# Substitutions in a minibinder against a YHS domain-containing protein

Target, a YHS domain-containing protein from Alphaproteobacteria: MISVLSALVWLSLAAPHAAEAATTERVVMNRFTGLAIEGFDPVAYFVDQSPERGLPDYEASQAGAVWRFRNEGNRASFVAHPEIYGPQFGGYDPIDLARGVTVAGNPRFWLISGQRLYLFSRDDNRDAFAADPERGQREAKSHWPAAEQDLAQ

Starting minibinder, 94 residues: EPPKTLLEVFKKGLTEEEIEELAKDAGMTKEELEEKIKKADEEAEKDKDPFPYAHILLTKIFNAAMDNKTSPEEREKQLKKMRDYHQRLEEAMQ

Folding the sequences together gives this model.
Amino acid sequence: MISVLSALVWLSLAAPHAAEAATTERVVMNRFTGLAIEGFDPVAYFVDQSPERGLPDYEASQAGAVWRFRNEGNRASFVAHPEIYGPQFGGYDPIDLARGVTVAGNPRFWLISGQRLYLFSRDDNRDAFAADPERGQREAKSHWPAAEQDLAQ
Amino acid sequence: EPPKTLLEVFKKGLTEEEIEELAKDAGMTKEELEEKIKKADEEAEKDKDPFPYAHILLTKIFNAAMDNKTSPEEREKQLKKMRDYHQRLEEAMQ
Repeated sequence: MISVLSALVWLSLAAPHAAEAATTERVVMNRFTGLAIEGFDPVAYFVDQSPERGLPDYEASQAGAVWRFRNEGNRASFVAHPEIYGPQFGGYDPIDLARGVTVAGNPRFWLISGQRLYLFSRDDNRDAFAADPERGQREAKSHWPAAEQDLAQ
Repeated sequence: EPPKTLLEVFKKGLTEEEIEELAKDAGMTKEELEEKIKKADEEAEKDKDPFPYAHILLTKIFNAAMDNKTSPEEREKQLKKMRDYHQRLEEAMQ
């Protein structure tokens, strides 16, 4: 039976994929640069009510990713309280997550609900979530621990 | 006794003079700032957790204040004040 040897080989193969281990904070990011959510400013969703690209001049490292901001005030606010502004579920689409699939949110398809930011891979997922955010959050949350474990591999 | 509204949070955490100075730096009157605080509180009614709302609003206000400054020294002064006021509002909500 190969179960023990397969597990050891599997662990060995998983170890060479250090790029996945670099995402232990499980944030949607560019795998080469570590840039979170395509460089969109997570604070701007709250303070400007719009998806705004951050600038290279205003960056912060947080949760294993590099975040960009459109100004120094947004950068400072994020650094002080990343839990307020950071997208829920690392920026993965909560509707897909509720189906057991991790799909990166598109920074242009967004919703703030309960003063928390959600990003969606497509518009109809955002509309479905908006129709019942409490249920959508609960169902995504129940799948998130397993998804985080898979992303860390 | 914990404050029940965002306006009470601001008045517990900051002096009236500090609120007035903040409004002026952001390009408005104290009364205009207080009305924005009250309006934000109406939007926050169902969550009953003022902490995120206070921090978001304060960030908006200080962004406006920093946009009104041309010198890096004055912007850095505003950033330090923003961090201080965030902490004071957090303490006021306890």

The target site is mostly helical, with nonpolar Phe46, Val47 and Ile84 alongside Tyr85 and polar Glu72, Asn74 and Ser77. Loops contribute Asn71, His81 and Gln115. The binder meets it with its fourth and fifth helices.

All structures and outcomes here are computed rather than measured. Each round alters the parent sequence, the best binder so far, and is compared with it.

## Round 1: threonine in place of Met82

In what direction, if any, would this substitution move binding?

Result: Sharply downward, by prediction. Met82, in the fifth helix, rests against target Gly73. Threonine only grazes target Ala76 and Ser77, and is probably too short to fill the space. Met82 stays.

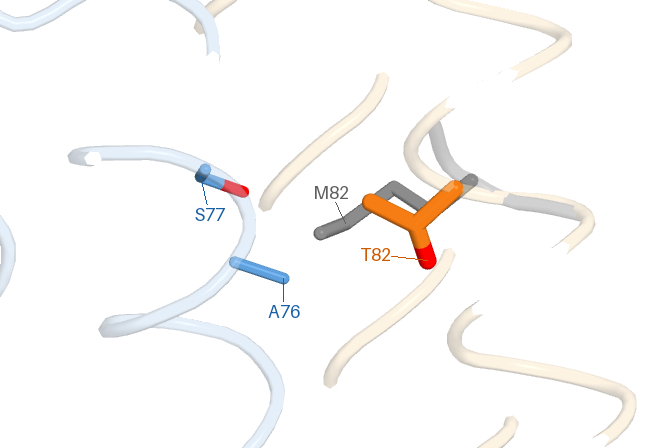
Threonine in place of Met82 near target Ala76 and Ser77, with the old side chain gray (overlaid on the new pose), the new one orange and target residues blue. Dashes in these pictures mark polar contacts in a single prediction; some don't hold up in repeat predictions, and the text doesn't count them.

## Round 2: asparagine in place of Asp49, glutamine in place of Met82

How should this pair affect complex formation?

Result: Complex formation is predicted to be favoured. Asp49, in a loop, has no lasting partner, whereas asparagine makes a backbone hydrogen bond with target Gln115. Glutamine keeps roughly methionine's reach and adds an amide, which hydrogen-bonds to target Ser77 and the Gly73 backbone. Either substitution could be responsible, and both enter the parent sequence.

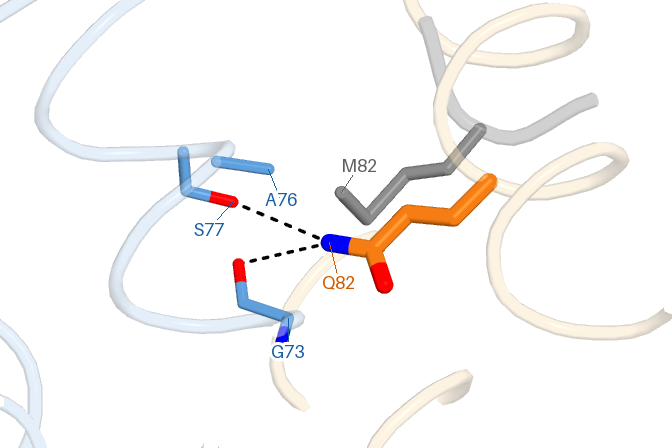
Glutamine in place of Met82, with target Gly73, Ala76 and Ser77.

## Round 3: alanine in place of Glu43, aspartate in place of Asn49

Do these substitutions improve complementarity at the interface?

Result: No, predicted binding worsens. Binder position 43, in the third helix, has no steady contact either way. Aspartate trades the backbone bond with target Gln115 for a salt bridge to Arg116. Meanwhile, binder His55 leaves target Ser77 and Tyr85 and hydrogen-bonds to His81. That shift may outweigh the salt bridge, though neither substitution is tested alone. Both are dropped.

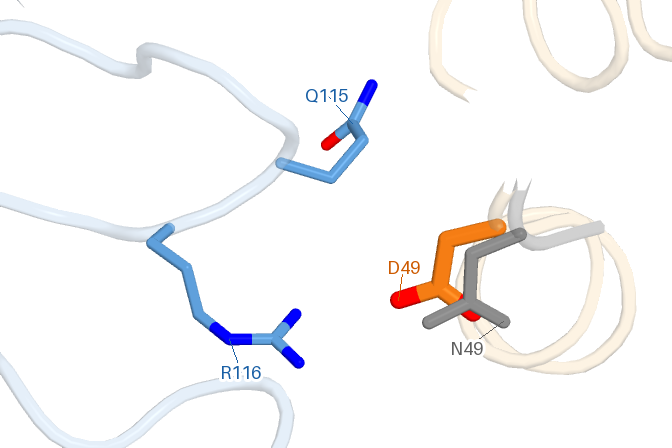
Aspartate in place of Asn49, with target Gln115 and Arg116.

## Round 4: histidine in place of Asn49, tyrosine in place of His55

Does this pair confer improved recognition of the target?

Result: No, predicted recognition worsens greatly. His49 loses the bond with target Gln115. In the fourth helix, His55 touches target Ser77, His81, Ile84 and Tyr85, hydrogen-bonding to the last; tyrosine keeps only His81 and Ile84. Binder Gln82 also loses its bond to target Gly73. The larger ring may fit poorly, but His49 could share the blame. Neither is kept.

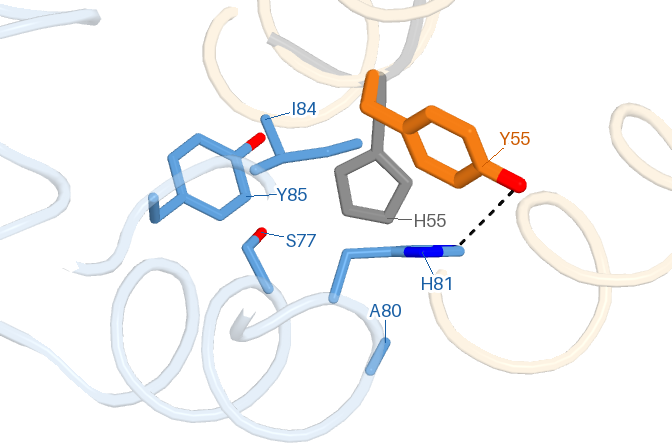
Tyrosine in place of His55, with target Ser77, His81, Ile84 and Tyr85.

## Round 5: lysine in place of Asn63

Which way, if either, would lysine move binding?

Result: Predicted binding stays about where it is. Asn63, in the fourth helix, hydrogen-bonds to target Asn71 and Asn74. Lysine instead lies against target Val47 and forms a salt bridge with Asp48, apparently an even trade. The parent sequence keeps Asn63.

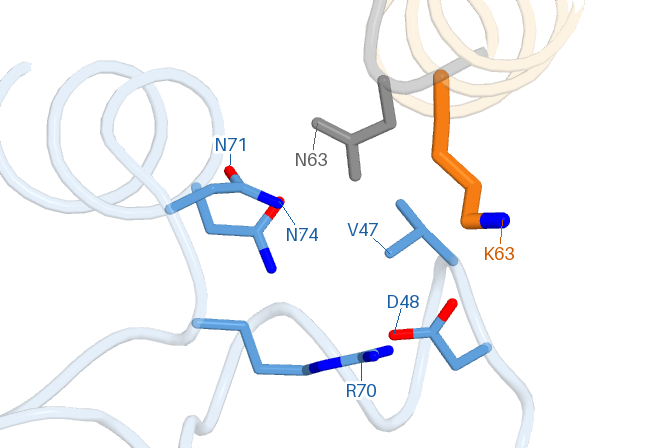
Lysine in place of Asn63, with target Val47, Asp48, Asn71 and Asn74.

## Round 6: leucine in place of Ile56, lysine in place of Met66

What do these fourth-helix substitutions do to complex formation?

Result: It is predicted to be strongly disfavoured. Ile56 nestles against target Phe46, Ile84 and Tyr85, while Met66 just brushes target Gly73. The variant cannot be placed reliably, so its contacts are unknown. Leucine's different branching may spoil the hydrophobic fit, but the added charge could also matter. Both are discarded.

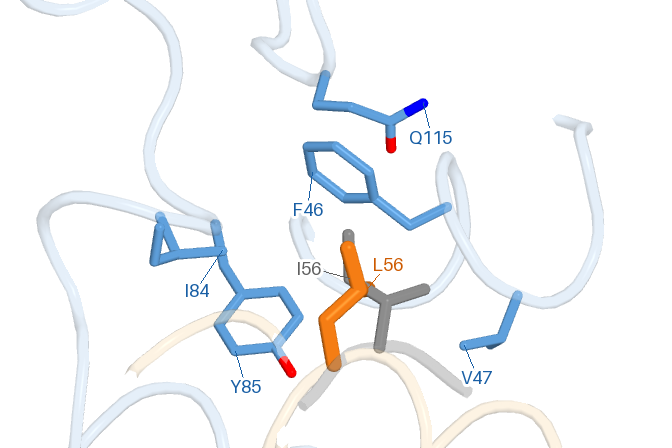
Leucine in place of Ile56, with target Phe46, Ile84 and Tyr85.

## Round 7: tyrosine in place of Leu79

Does tyrosine improve complementarity here?

Result: No, predicted binding is essentially unchanged. Leu79, in the fifth helix, leans on target Glu72. Tyrosine covers Gly73 as well, but the extra surface seems to add little. Leu79 remains.

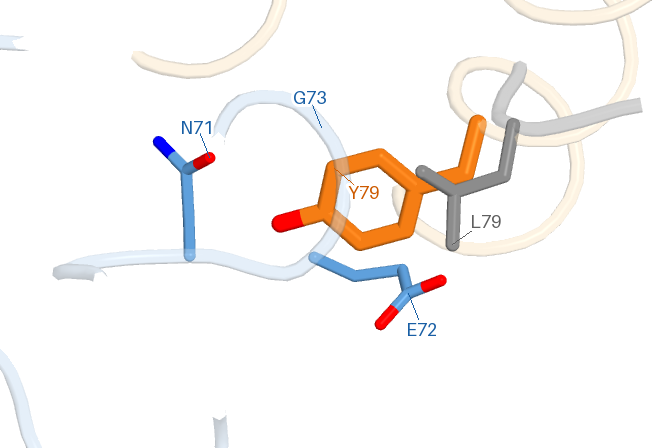
Tyrosine in place of Leu79, with target Glu72 and Gly73.

## Round 8: tryptophan in place of Asn63

Does tryptophan confer improved recognition?

Result: No, recognition is predicted to be far poorer. The indole touches target Val47 and Asn71 but forfeits both of asparagine's hydrogen bonds, and binder Thr59 loses its packing against target Val47 and Ser77. Lysine also gives up those bonds, with little effect, so the likely trouble is rigid bulk with no compensating salt bridge. Asn63 stays.

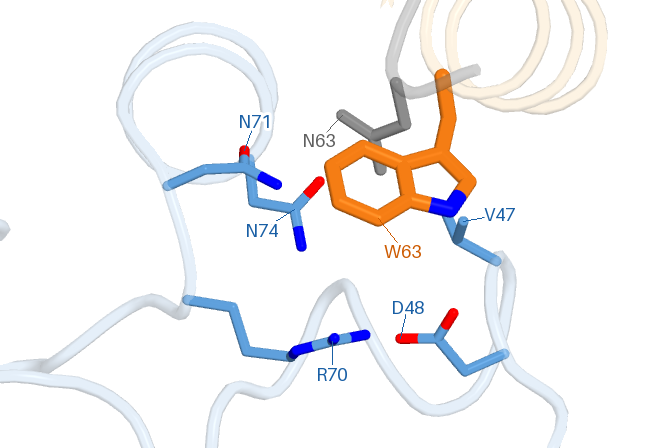
Tryptophan in place of Asn63, with target Val47, Asn71 and Asn74.

## Round 9: methionine in place of Ile56, isoleucine in place of Thr59

In what direction, if any, would this pair move binding?

Result: Steeply downward in the prediction, with no trustworthy pose. In the parent sequence, Ile56 fits the hydrophobic patch, and Thr59, a helical turn away, touches target Val47 and hydrogen-bonds to Ser77 and Tyr85. Isoleucine has no hydroxyl for such bonds, and methionine is longer and more flexible than the residue it replaces. Either could be costly, and neither is kept.

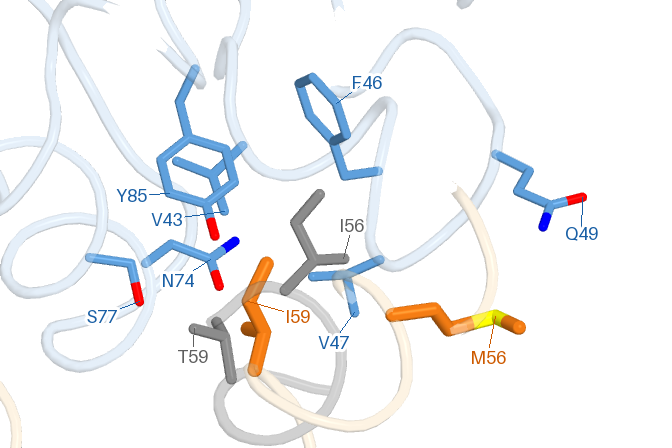
Methionine in place of Ile56 and isoleucine in place of Thr59, with target Phe46, Val47, Ser77 and Tyr85.

## Round 10: leucine in place of His86

How should leucine affect complex formation?

Result: Complex formation is predicted to be favoured. His86, in the fifth helix, hardly reaches target Ser77, whereas leucine packs against it. Binder Gln82 also settles onto target Gly73, and binder Arg83 gains a salt bridge to target Glu72, suggesting that the helix seats better. Leu86 joins the parent sequence.

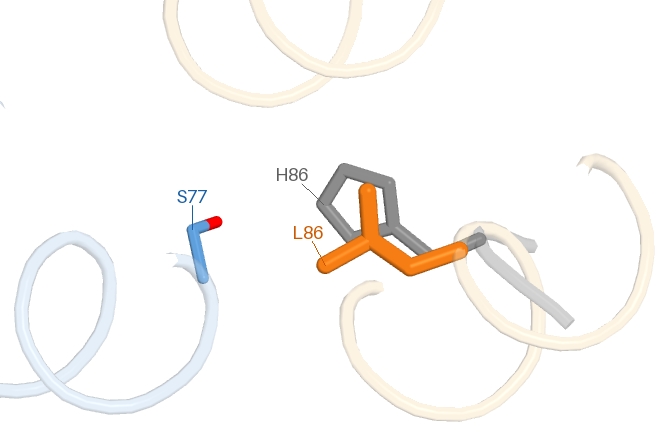
Leucine in place of His86, with target Ser77.

## Round 11: isoleucine in place of Pro52, histidine in place of Glu90

Do these substitutions improve complementarity?

Result: No, modelled binding weakens. Pro52, early in the fourth helix, sits on target Ile84, and isoleucine adds contact with Gln115. In the fifth helix, Glu90 hydrogen-bonds to target His81, which histidine merely touches. Binder Arg83 also loses its salt bridge. The lost polar contacts may outweigh the extra packing, though the two substitutions cannot be separated. Both are dropped.

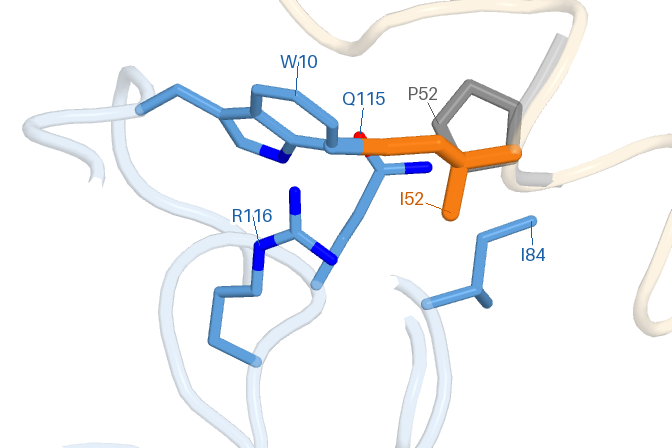
Isoleucine in place of Pro52, the old binder overlaid on the new pose, with target Ile84 and Gln115.

## Round 12: isoleucine in place of Phe51

Does isoleucine confer improved recognition?

Result: No, predicted recognition falls sharply. Phe51, in the fourth helix, packs against target His81, while isoleucine only skims Ile84. Binder His55 again gives up target Ser77 and Tyr85 for a hydrogen bond to His81. The aromatic ring probably both covers His81 and steadies its neighbour. Phe51 stays.

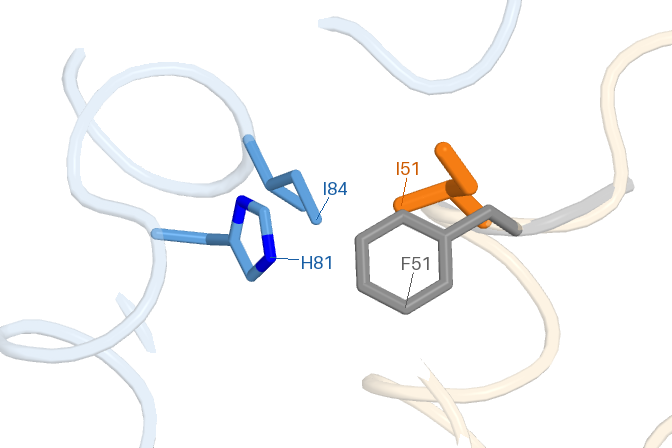
Isoleucine in place of Phe51, with target His81 and Ile84.

## Round 13: methionine in place of Pro52

Which way, if either, would methionine move binding?

Result: Far downward, by prediction. Methionine keeps proline's contact with target Ile84 and reaches Gln115 and Arg116, although binder Arg83 loses its salt bridge. These contacts do not readily explain so large a fall. Proline's rigid backbone may help set the start of the helix, and it is retained.

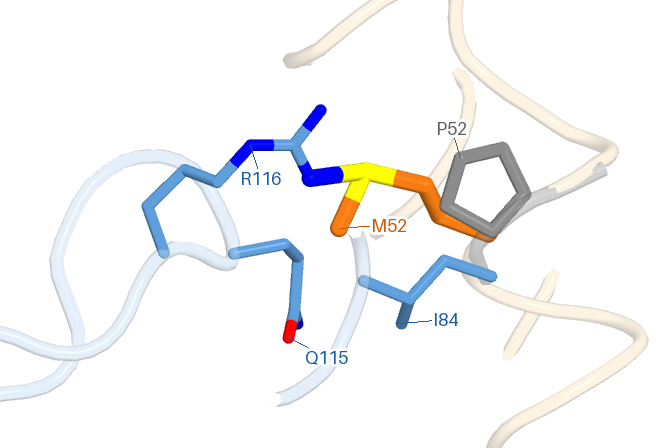
Methionine in place of Pro52, with target Ile84, Gln115 and Arg116.

## Round 14: serine in place of Gln82

What does serine do to complex formation?

Result: It is predicted to be heavily disfavoured. Glutamine bridges target Gly73 and Ser77, but serine holds neither, and binder Leu86 slips off target Ser77. As with threonine, a short polar side chain seems unable to span the gap. Gln82 stays.

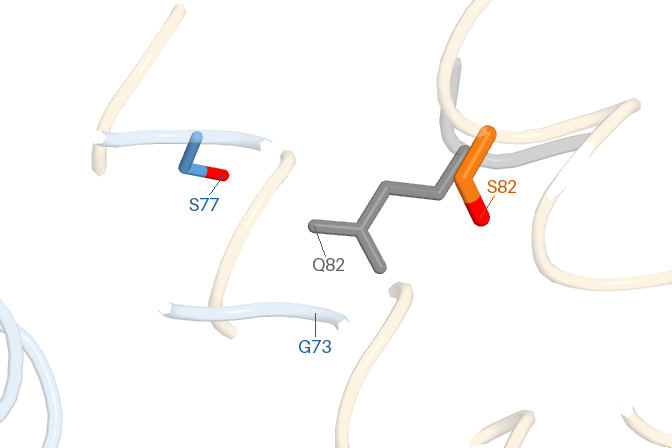
Serine in place of Gln82, with target Gly73 and Ser77.

## Round 15: isoleucine in place of Leu86

Does this isomer improve complementarity?

Result: No, predicted binding is much worse. Leucine's packing against target Ser77 gives way to glancing contact with Ser77 and Ala80. Both residues are hydrophobic, so shape is the likely cause: isoleucine branches nearer the backbone. Leu86 remains.

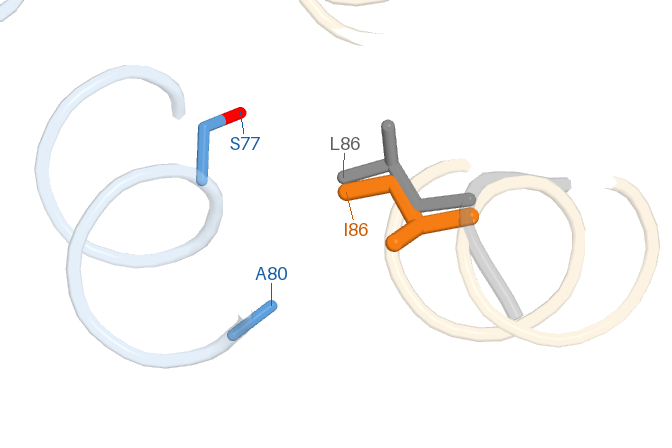
Isoleucine in place of Leu86, with target Ser77 and Ala80.

## Round 16: lysine in place of Pro52, glutamate in place of Lys60

Does this pair confer improved recognition?

Result: No, predicted recognition deteriorates badly, and the pose is too uncertain to read. The parent sequence rests Pro52 on target Ile84 and Lys60, also in the fourth helix, on target Val47. Losing proline may hurt again, and glutamate offers less hydrocarbon for packing than lysine. Neither is isolated, and neither is kept.

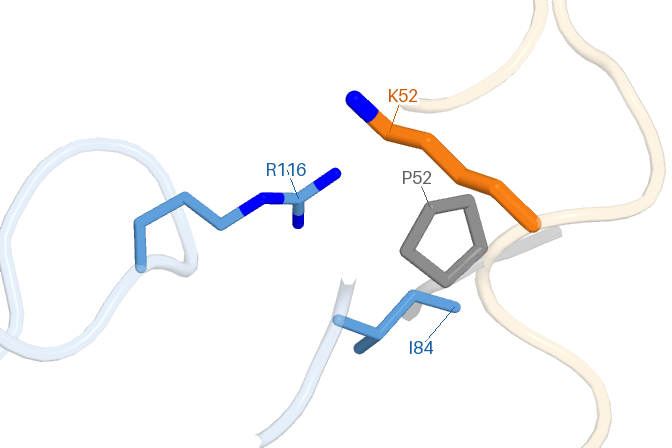
Lysine in place of Pro52, with target Ile84 and Arg116.

## Round 17: tyrosine in place of Leu79

With Leu86 now present, in what direction would tyrosine move binding?

Result: In no clear direction; the prediction stays put. Tyrosine again extends leucine's contact from target Glu72 to Gly73, and binder Arg83 now touches target Ala76. The position appears tolerant of either side chain, and Leu79 stays.

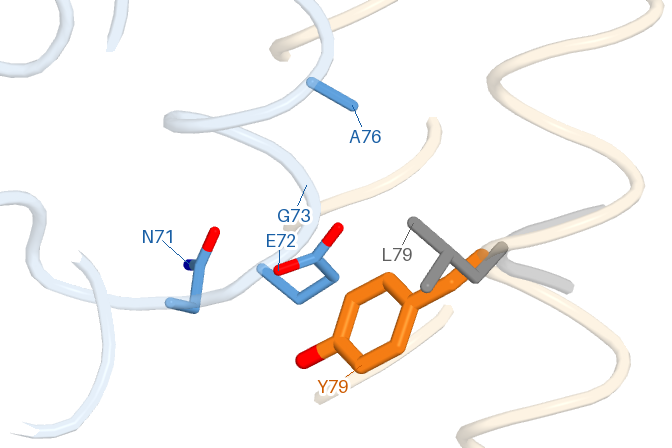
Tyrosine in place of Leu79, with target Glu72, Gly73 and Ala76.

## What this target wants from a binder

The best design comes from round 10: EPPKTLLEVFKKGLTEEEIEELAKDAGMTKEELEEKIKKADEEAEKDKNPFPYAHILLTKIFNAAMDNKTSPEEREKQLKKQRDYLQRLEEAMQ

It carries Asn49, Gln82 and Leu86, has a confidently modelled interface, and is predicted to bind far better than the starting design.

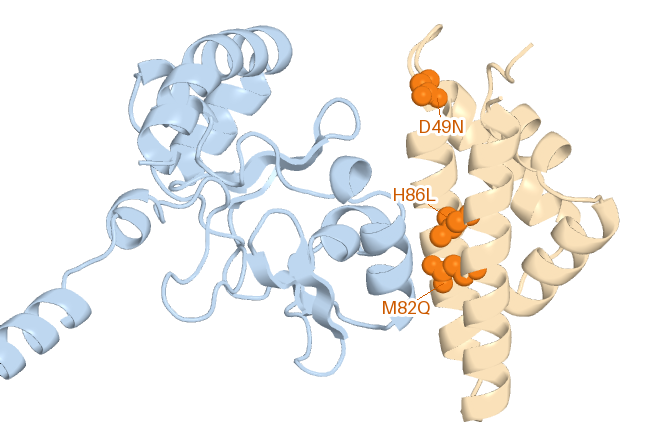
The final complex, target pale blue and binder pale orange, with side chains that differ from the start as orange spheres.

On the binder's fourth helix, the predictions favour aromatic Phe51 against target His81 and rigid Pro52 against target Ile84. They also support keeping Ile56 in the hydrophobic patch, and His55 and Thr59 as hydrogen-bond partners for target Tyr85, though these three are only altered in pairs of substitutions. Binder position 63 accepts asparagine or lysine.

On the fifth helix, they favour long, polar glutamine at 82 for target Gly73 and Ser77, and leucine at 86 against Ser77. Binder Arg83 and Glu90 add polar links to target Glu72 and His81, while position 79 tolerates leucine or tyrosine. The case for binder Asn49 is weaker, since it is never tested alone and has no steady contact in the final complex.

The predictions argue against short side chains at binder position 82, isoleucine at 51 or 86, tryptophan at 63, and replacing Pro52 merely to touch more of the target.